Side-chain changes at the interface between a nanobody and an HdeA/HdeB family protein

The target was an HdeA/HdeB family protein from Alphaproteobacteria, with the sequence: MYRYAFIAMLAASPLAAAETKEQSCQYQSDVVAAIQQARLDRVKERDVPAAVAATNPTWPASYNNAIPLIAPWVYQQKMGDIRNKDLSEAWLELCLKQ

The starting binder was a nanobody, numbered sequentially along its chain: EVQLLESGGGLVQPGGSLRLSCAASGRSISGYIMAWFRQAPGKERELVSEIMTSSFTNYADSVKGRFTISRDNSKNTLYLQMNSLKPEDTAVYYCNAKNLVNFFGRSYWGQGTLVTVSS

Predicted complex (target, then binder):
């Protein structure tokens, strides 16, 4: 039976995590910021993935897979909060605490 | 991994108050978006309130001004203070934690606590 000590690196999880936690959280918060901006621009929720992609983002393309998961949450917030609060800053803070 | 256990539900008269607690175990909730949902008989589960940070909270219109969500990360506990309760608030209330690190939108749910508002 192989120990995962070596592989476990483990192939299993974190190869996507070649980035540091800080880098990952920053990329996630940038995705959130782009979605928040799309909502400020009145982009319909179903069009958000294409609209964000059209901005030619600098984050690794795998982070685009999170857009359809995060966008519904951003779009259920009150518009006053979208105009007046920085979701990406709050996301970054929570991500770093995980 | 994260277990959520709600408490504080019960029978209360209209106009009364209850405070729900959600004790988390297994992991700290400090990095999670926490929420309360409720499900009345025959209805779909609906968001009642959510908290990202102490200054970023959301409420369903039907509970705004009557319910207050809060979290105490040092006690690993989420709260819902419910005031001016109405029969329409009768439901099973569920605690929910959204995992930010996992982009798949995975949620953790408690088993629920029943709130009945009846004269």
């Amino acid at each position: 039976m192989y120990r995962y000590a070596f592989i476990a690196m483990l192939a299993a999880s974190p190869l996507a995590a070649a980035e540091t936690k800080e880098q990952s959280c920053q990329y996630q918060s940038d995705v959130v910021a782009a979605i928040q901006q799309a909502r400020l621009d009145r982009v319909k929720e179903r069009d958000v993935p294409a609209a964000v992609a059209a901005t030619n983002p600098t984050w690794p393309a795998s982070y685009n897979n999170a857009i359809p998961l995060i966008a519904p949450w951003v779009y259920q917030q009150k518009m006053g909060d979208i105009r007046n609060k920085d979701l990406s800053e709050a996301w970054l803070e929570l991500c770093l605490k995980q | 991994e994260v277990q959520l256990l709600e408490s504080g539900g019960g029978l209360v008269q209209p106009g009364g108050s209850l405070r729900l607690s959600c004790a988390a175990s297994g992991r700290s909730i400090s990095g999670y978006i926490m929420a309360w949902f409720r499900q009345a008989p025959g209805k779909e589960r609906e968001l009642v309130s959510e908290i990202m940070t102490s200054s970023f909270t959301n409420y369903a219109d039907s509970v705004k001004g009557r319910f207050t969500i809060s979290r105490d990360n040092s006690k690993n506990t989420l709260y819902l203070q419910m005031n001016s309760l109405k029969p329409e608030d009768t439901a099973v209330y569920y605690c929910n934690a959204k995992n930010l690190v996992n982009f798949f939108g995975r949620s953790y749910w408690g088993q629920g606590t029943l709130v009945t508002v009846s004269s």

No binder described here was made or assayed; all structures and effects on binding are predictions.

The first round made the change M52→F in the binder's CDR2, and the predicted effect on binding was unfavorable. M52 had rested against W73, A90, W91 and L94 of the target, whereas the variant could not be placed with confidence. This hydrophobic patch may accommodate a flexible methionine more readily than a rigid ring. The starting design remained the parent sequence.

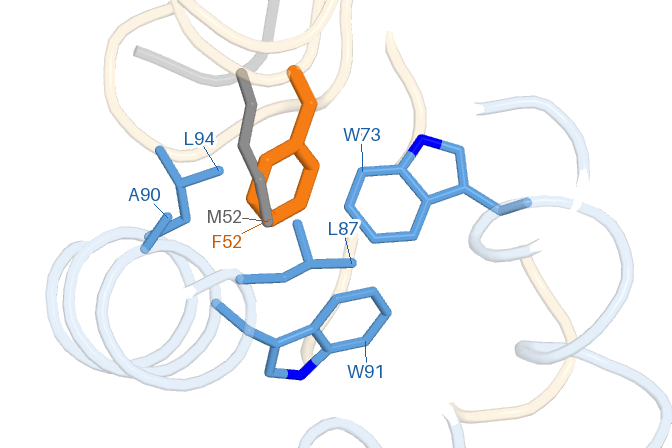
M52→F beside target W73, A90, W91 and L94, with the old side chain in gray, the new one in orange and target residues in blue. Dashes in these pictures mark polar contacts in a single prediction; the text goes by what most predictions agree on, which may be fewer bonds.

With T53→G, also in CDR2, the modelled complex appeared less stable than that of the parent sequence. T53 had only grazed target A90 and E93, and no reliable binding position emerged for the variant. Such marginal contacts explain little, although glycine may have made the loop too mobile.

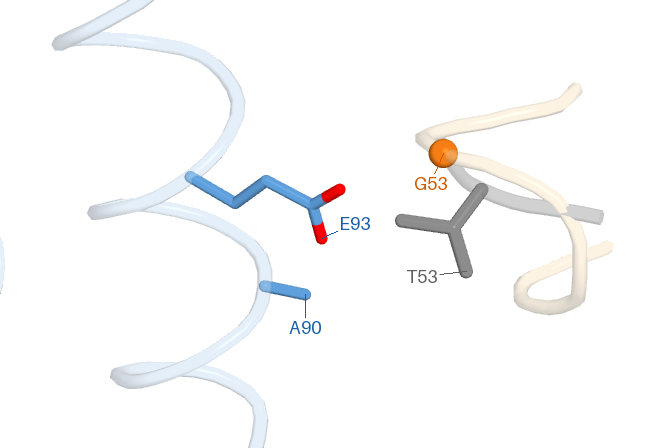
T53→G near target A90 and E93.

The third round altered CDR1 by G31→H, and the binder's predicted grip loosened. G31 had formed a backbone hydrogen bond to Q98, the last residue of the target chain. The placement of the histidine variant was uncertain, so crowding by the added side chain is only a possible explanation.

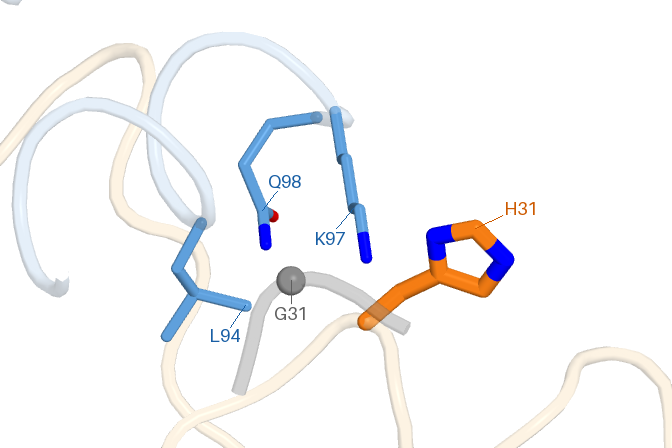
G31→H near target L94, K97 and Q98.

The CDR2 change F56→L was predicted to be strongly affinity-reducing. The phenylalanine had lain against target Q77, K85 and L87, and with leucine there was no dependable model of the complex. Since leucine is also hydrophobic, the size or flat face of the ring probably mattered.

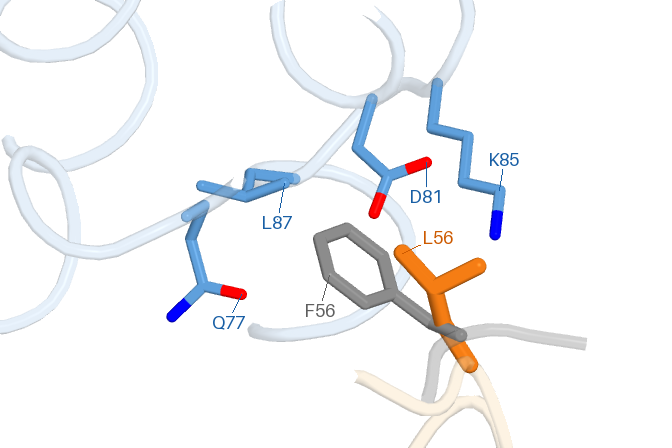
F56→L, with the variant laid onto the earlier pose, beside target Q77, D81, K85 and L87.

For M52→I in the fifth round, the computed verdict on binding was strongly unfavorable. No confident arrangement replaced the packing of methionine against target W73, A90, W91 and L94. Isoleucine is similar in size but branches next to the backbone. Together with the phenylalanine result, this suggested that the patch suits an unbranched, adaptable chain.

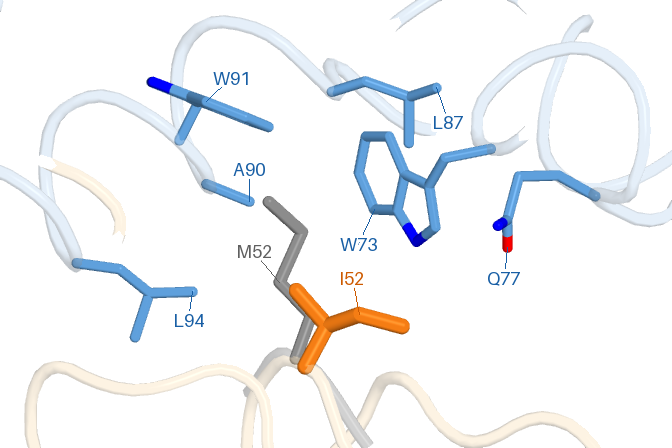
M52→I among target W73, L87, A90, W91 and L94.

Carrying F56→T, the complex was predicted to be far less stable than with the parent sequence. The ring's contacts with target Q77, K85 and L87 again gave way to an uncertain placement. Threonine is small and polar, and like leucine it presumably could not supply a broad packing surface. The starting design was still the parent sequence.

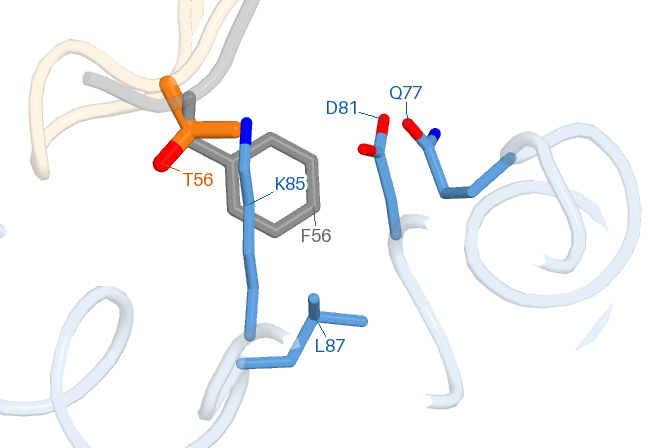
F56→T, with the variant laid onto the earlier pose, beside target Q77, D81, K85 and L87.

In the seventh round CDR3 was altered by F104→D, and the predicted grip tightened greatly. F104 had packed against target L69, which the aspartate scarcely reached. Elsewhere, binder S30 gained a hydrogen bond to the backbone of target K97 and binder T53 settled against target A90 and E93, while binder F56 lost its contact with target Q77. Exchanging a bulky ring for a short, readily solvated side chain may have let the other loops seat better. The change was carried forward.

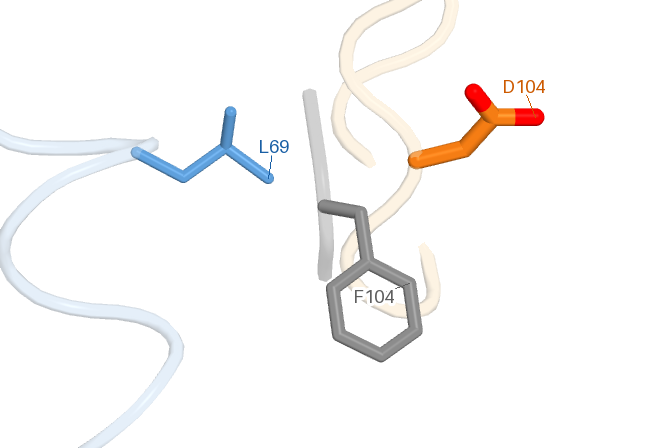
F104→D beside target L69.

The CDR2 change N58→S was classed as affinity-enhancing in the prediction. N58 had donated or accepted a hydrogen bond with target Q77, whereas serine made only a glancing contact with target D81. That bond was evidently dispensable, but the contacts do not explain why the smaller residue did better. S58 joined D104 in the parent sequence.

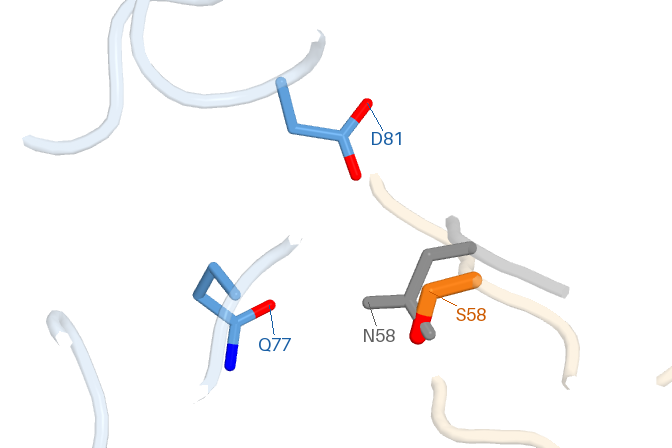
N58→S near target Q77 and D81.

For F103→W in CDR3, the predicted effect on binding was unfavorable. In the parent sequence F103 lay against target Y63 and A66. Tryptophan kept both and added target Q28 and I70, while binder K98 came to rest on target W73. More extensive contact was therefore no guarantee of improvement, and the larger ring may have fitted only at some cost in strain.

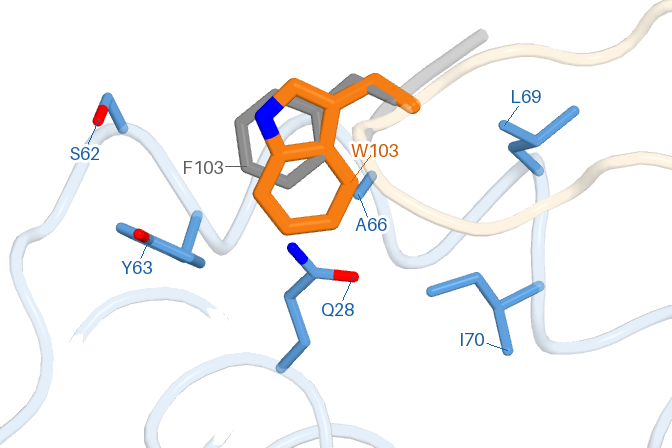
F103→W among target Q28, Y63, A66 and I70.

With G31→L in the tenth round, the modelled complex appeared far less stable than that of the parent sequence. Leucine retained the backbone hydrogen bond to target Q98 and added packing against target K97 and Q98. However, binder S30 lost its bond to the K97 backbone, and binder R71 came close to the like charge of that lysine. These costs apparently outweighed both the new packing and the relief of a similar repulsion between binder K64 and target K78.

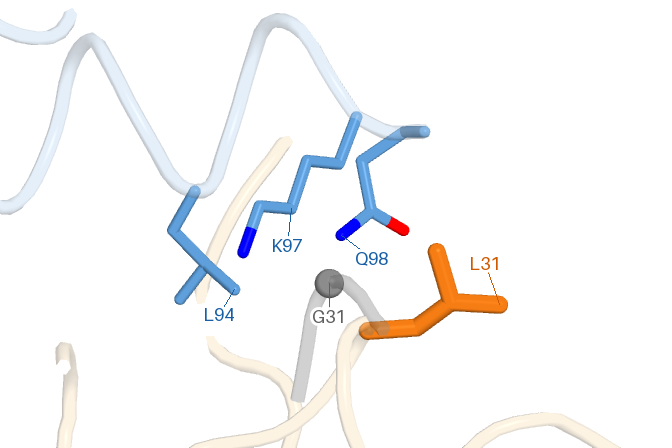
G31→L near target L94, K97 and Q98.

The binder was next altered by V101→P in CDR3, which greatly loosened its predicted grip. Valine had contacted target W91, C95 and Q98, whereas proline sat against target W73 and W91. Its binder neighbors found new packing, L100 with target L94 and C95 and N102 with target W91. Yet the hydrogen bonds from binder S30 to target K97 and from binder E50 to target W73 disappeared, as did the contact of binder I33 with target L94. Proline restricts the backbone, and it probably reshaped the loop enough to disturb distant parts of the interface.

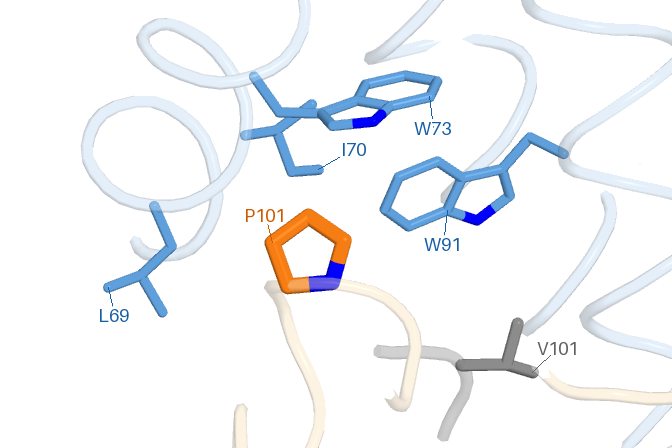
V101→P, with the old binder laid onto the new pose, beside target L69, I70, W73 and W91.

The CDR1 change G31→Y was computed to be affinity-reducing. Like leucine, tyrosine kept the backbone bond to target Q98 and leaned on target K97 and Q98, and again binder S30 lost its bond to the K97 backbone. A hydrogen bond from binder N99 to target Q98 also went. Three chemically different replacements had now fared worse than glycine, which suggested that bulk here interferes with the seating of the loop.

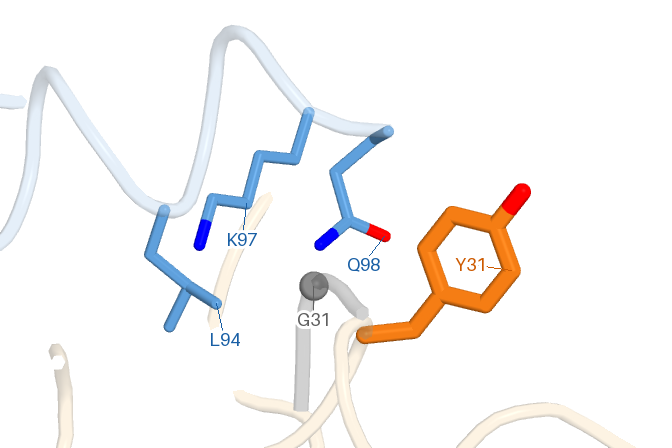
G31→Y near target L94, K97 and Q98.

For S55→G in CDR2, the predicted verdict was strongly unfavorable. In the parent sequence S55 only brushed target K85, yet the variant had no trustworthy position on the target. So slight a contact does not account for the loss. As at binder position 53, glycine may have slackened the loop that presents M52 and F56.

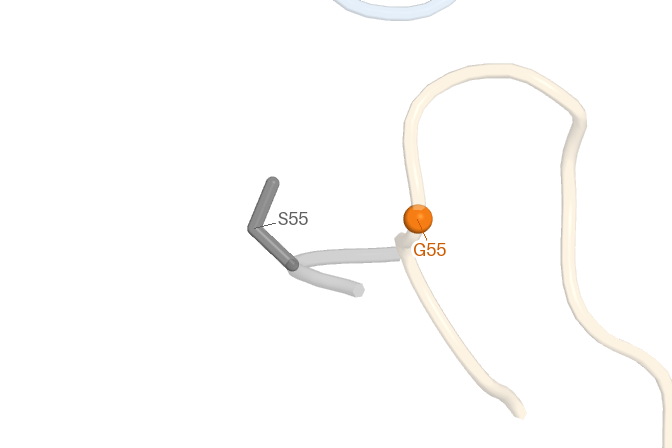
S55→G, with the variant laid onto the earlier pose and no target residue close enough to be drawn.

Carrying K98→L in the binder's CDR3, the modelled complex appeared far less stable than with the parent sequence. The lysine had made marginal contact with target W73. Leucine instead met target N65, A66 and L69, with the binder docked in a different orientation. The lysine may have supported the original arrangement indirectly, or the new hydrophobic surface may have encouraged a poorer alternative.

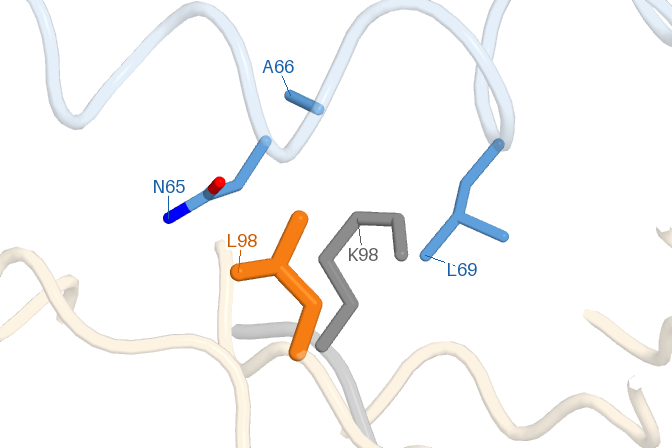
K98→L, with the old binder laid onto the new pose, beside target N65, A66 and L69.

The fifteenth round altered the binder by F103→N, and its expected grip became much weaker. Packing against target Y63 and A66 was exchanged for a hydrogen bond to target Q98, and the binder shifted. Binder E50 lost its hydrogen bond to target Q77, and binder V101 left target C95 and Q98. The phenyl ring seemed to anchor CDR3 on a helical surface in a way that a small polar amide could not.

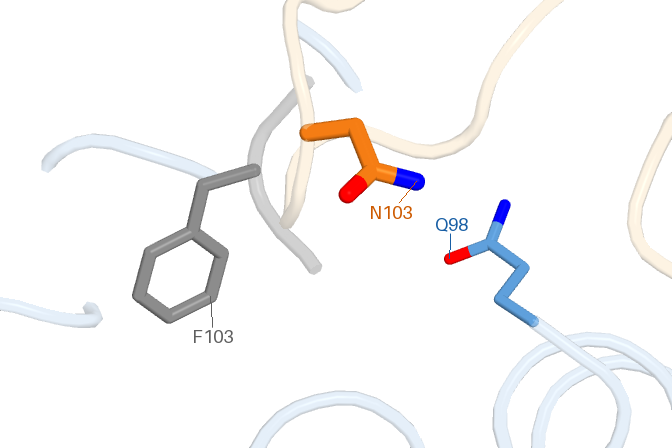
F103→N, with the old binder laid onto the new pose, beside target Q98.

The CDR3 change L100→M was predicted to be affinity-neutral. Both side chains packed against target W73 and W91, so these tryptophans appeared to accept either medium-sized hydrophobic partner. The parent sequence kept its leucine.

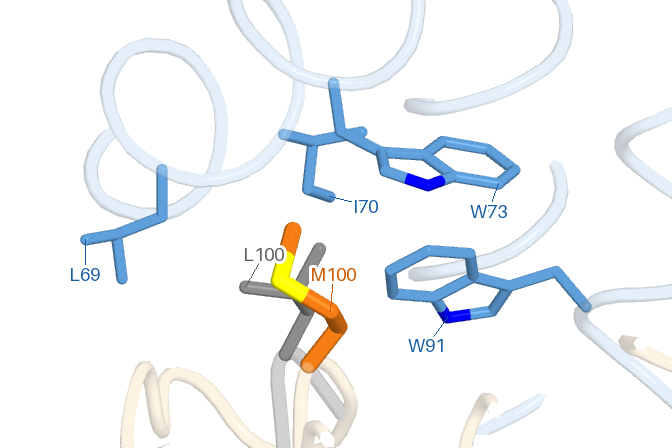
L100→M among target L69, I70, W73 and W91.

For Y32→D in CDR1, the computed effect on binding was favorable. Tyrosine had lightly touched target L94 and Q98, and aspartate grazed only L94. The larger differences lay in CDR3, where binder V101 gained a backbone hydrogen bond to target Q28, binder F103 gained packing against the same residue, and binder N102 traded its backbone bond with Q28 for a hydrogen bond to target Q98. Meanwhile binder G31 lost its bond to target Q98, and binder I33 its contact with target L94. The benefit was probably indirect, arising as the loops readjusted without the large ring. The change was carried forward.

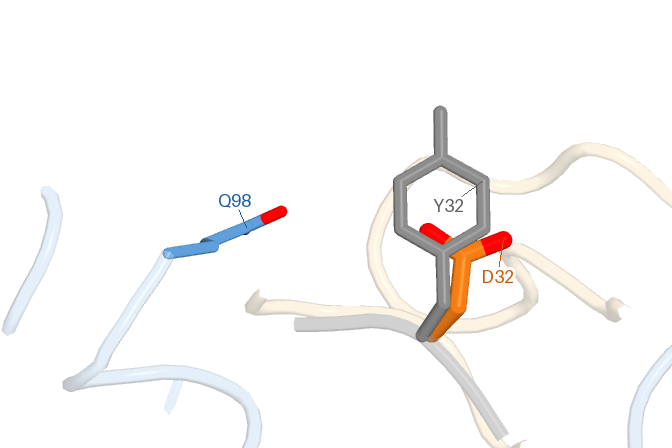
Y32→D near target Q98.

With T53→H in CDR2, the complex was predicted to be far less stable than with the new parent sequence. Threonine had rested against target E93, and the histidine variant could not be docked reliably. Since glycine had also fared worse in an earlier background, this position may need a side chain large enough to steady the loop but too small to crowd the target helix.

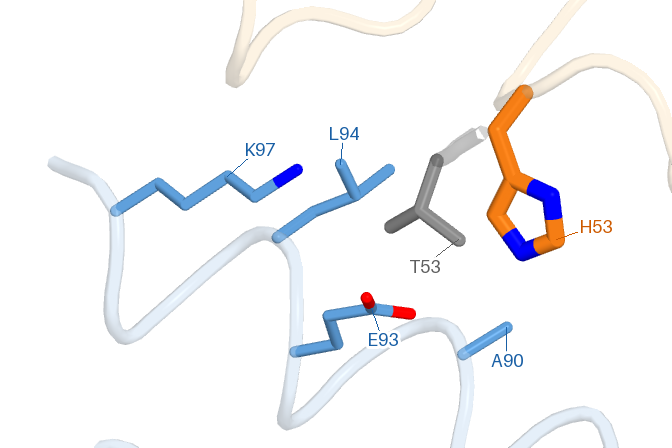
T53→H near target A90, E93, L94 and K97.

The best design overall combined Y32→D, N58→S and F104→D. It had a confidently modelled interface and was predicted to bind far better than the starting design.

Its sequence was: EVQLLESGGGLVQPGGSLRLSCAASGRSISGDIMAWFRQAPGKERELVSEIMTSSFTSYADSVKGRFTISRDNSKNTLYLQMNSLKPEDTAVYYCNAKNLVNFDGRSYWGQGTLVTVSS

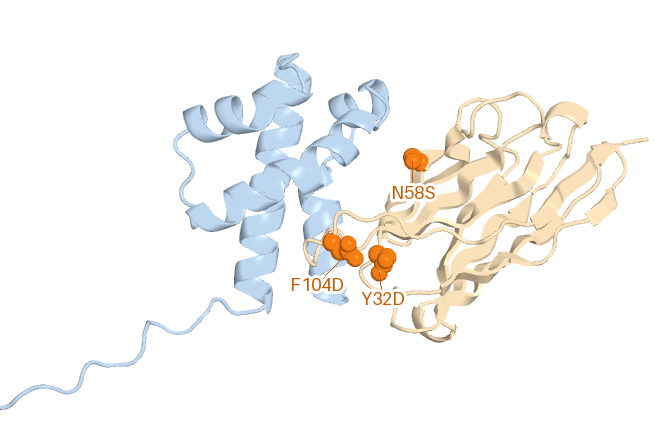
The whole final complex, with the target in pale blue, the binder in pale orange and the side chains of Y32→D, N58→S and F104→D as orange spheres.

Taken together, the predictions favored a binder that covers the target's hydrophobic helical surface around W73, W91 and L94, as binder I33, M52, L100 and V101 did. Methionine was preferred to a branched or aromatic residue at 52, leucine and methionine served equally at 100, and valine was far better than proline at 101. Two binder phenylalanines extended this core, F56 against target K85, L87 and A90, and F103 against target Q28, Y63 and A66. Smaller replacements were very costly at both, and tryptophan was also worse at 103.

Polar contacts completed the modelled interface. Binder E50 hydrogen-bonded to target W73 and Q77, binder N102 to target Q98, and binder D61 formed a salt bridge with target K78. Backbone bonds joined binder T57 and Y59 to target K85 and K78, respectively. None of these binder positions was varied, so their individual worth remained unknown.

At the lightly contacting margins, the predictions favored short polar side chains on the binder: aspartate in place of the aromatic rings at 32 and 104, and serine at 58. Neither aspartate formed a salt bridge with the target, so reduced bulk may have mattered more than charge. The predictions also favored keeping binder G31, T53, S55 and K98, and avoiding bulk at 31 or 53, glycine at 53 or 55, and new local contacts that come at the expense of the seating of the other loops.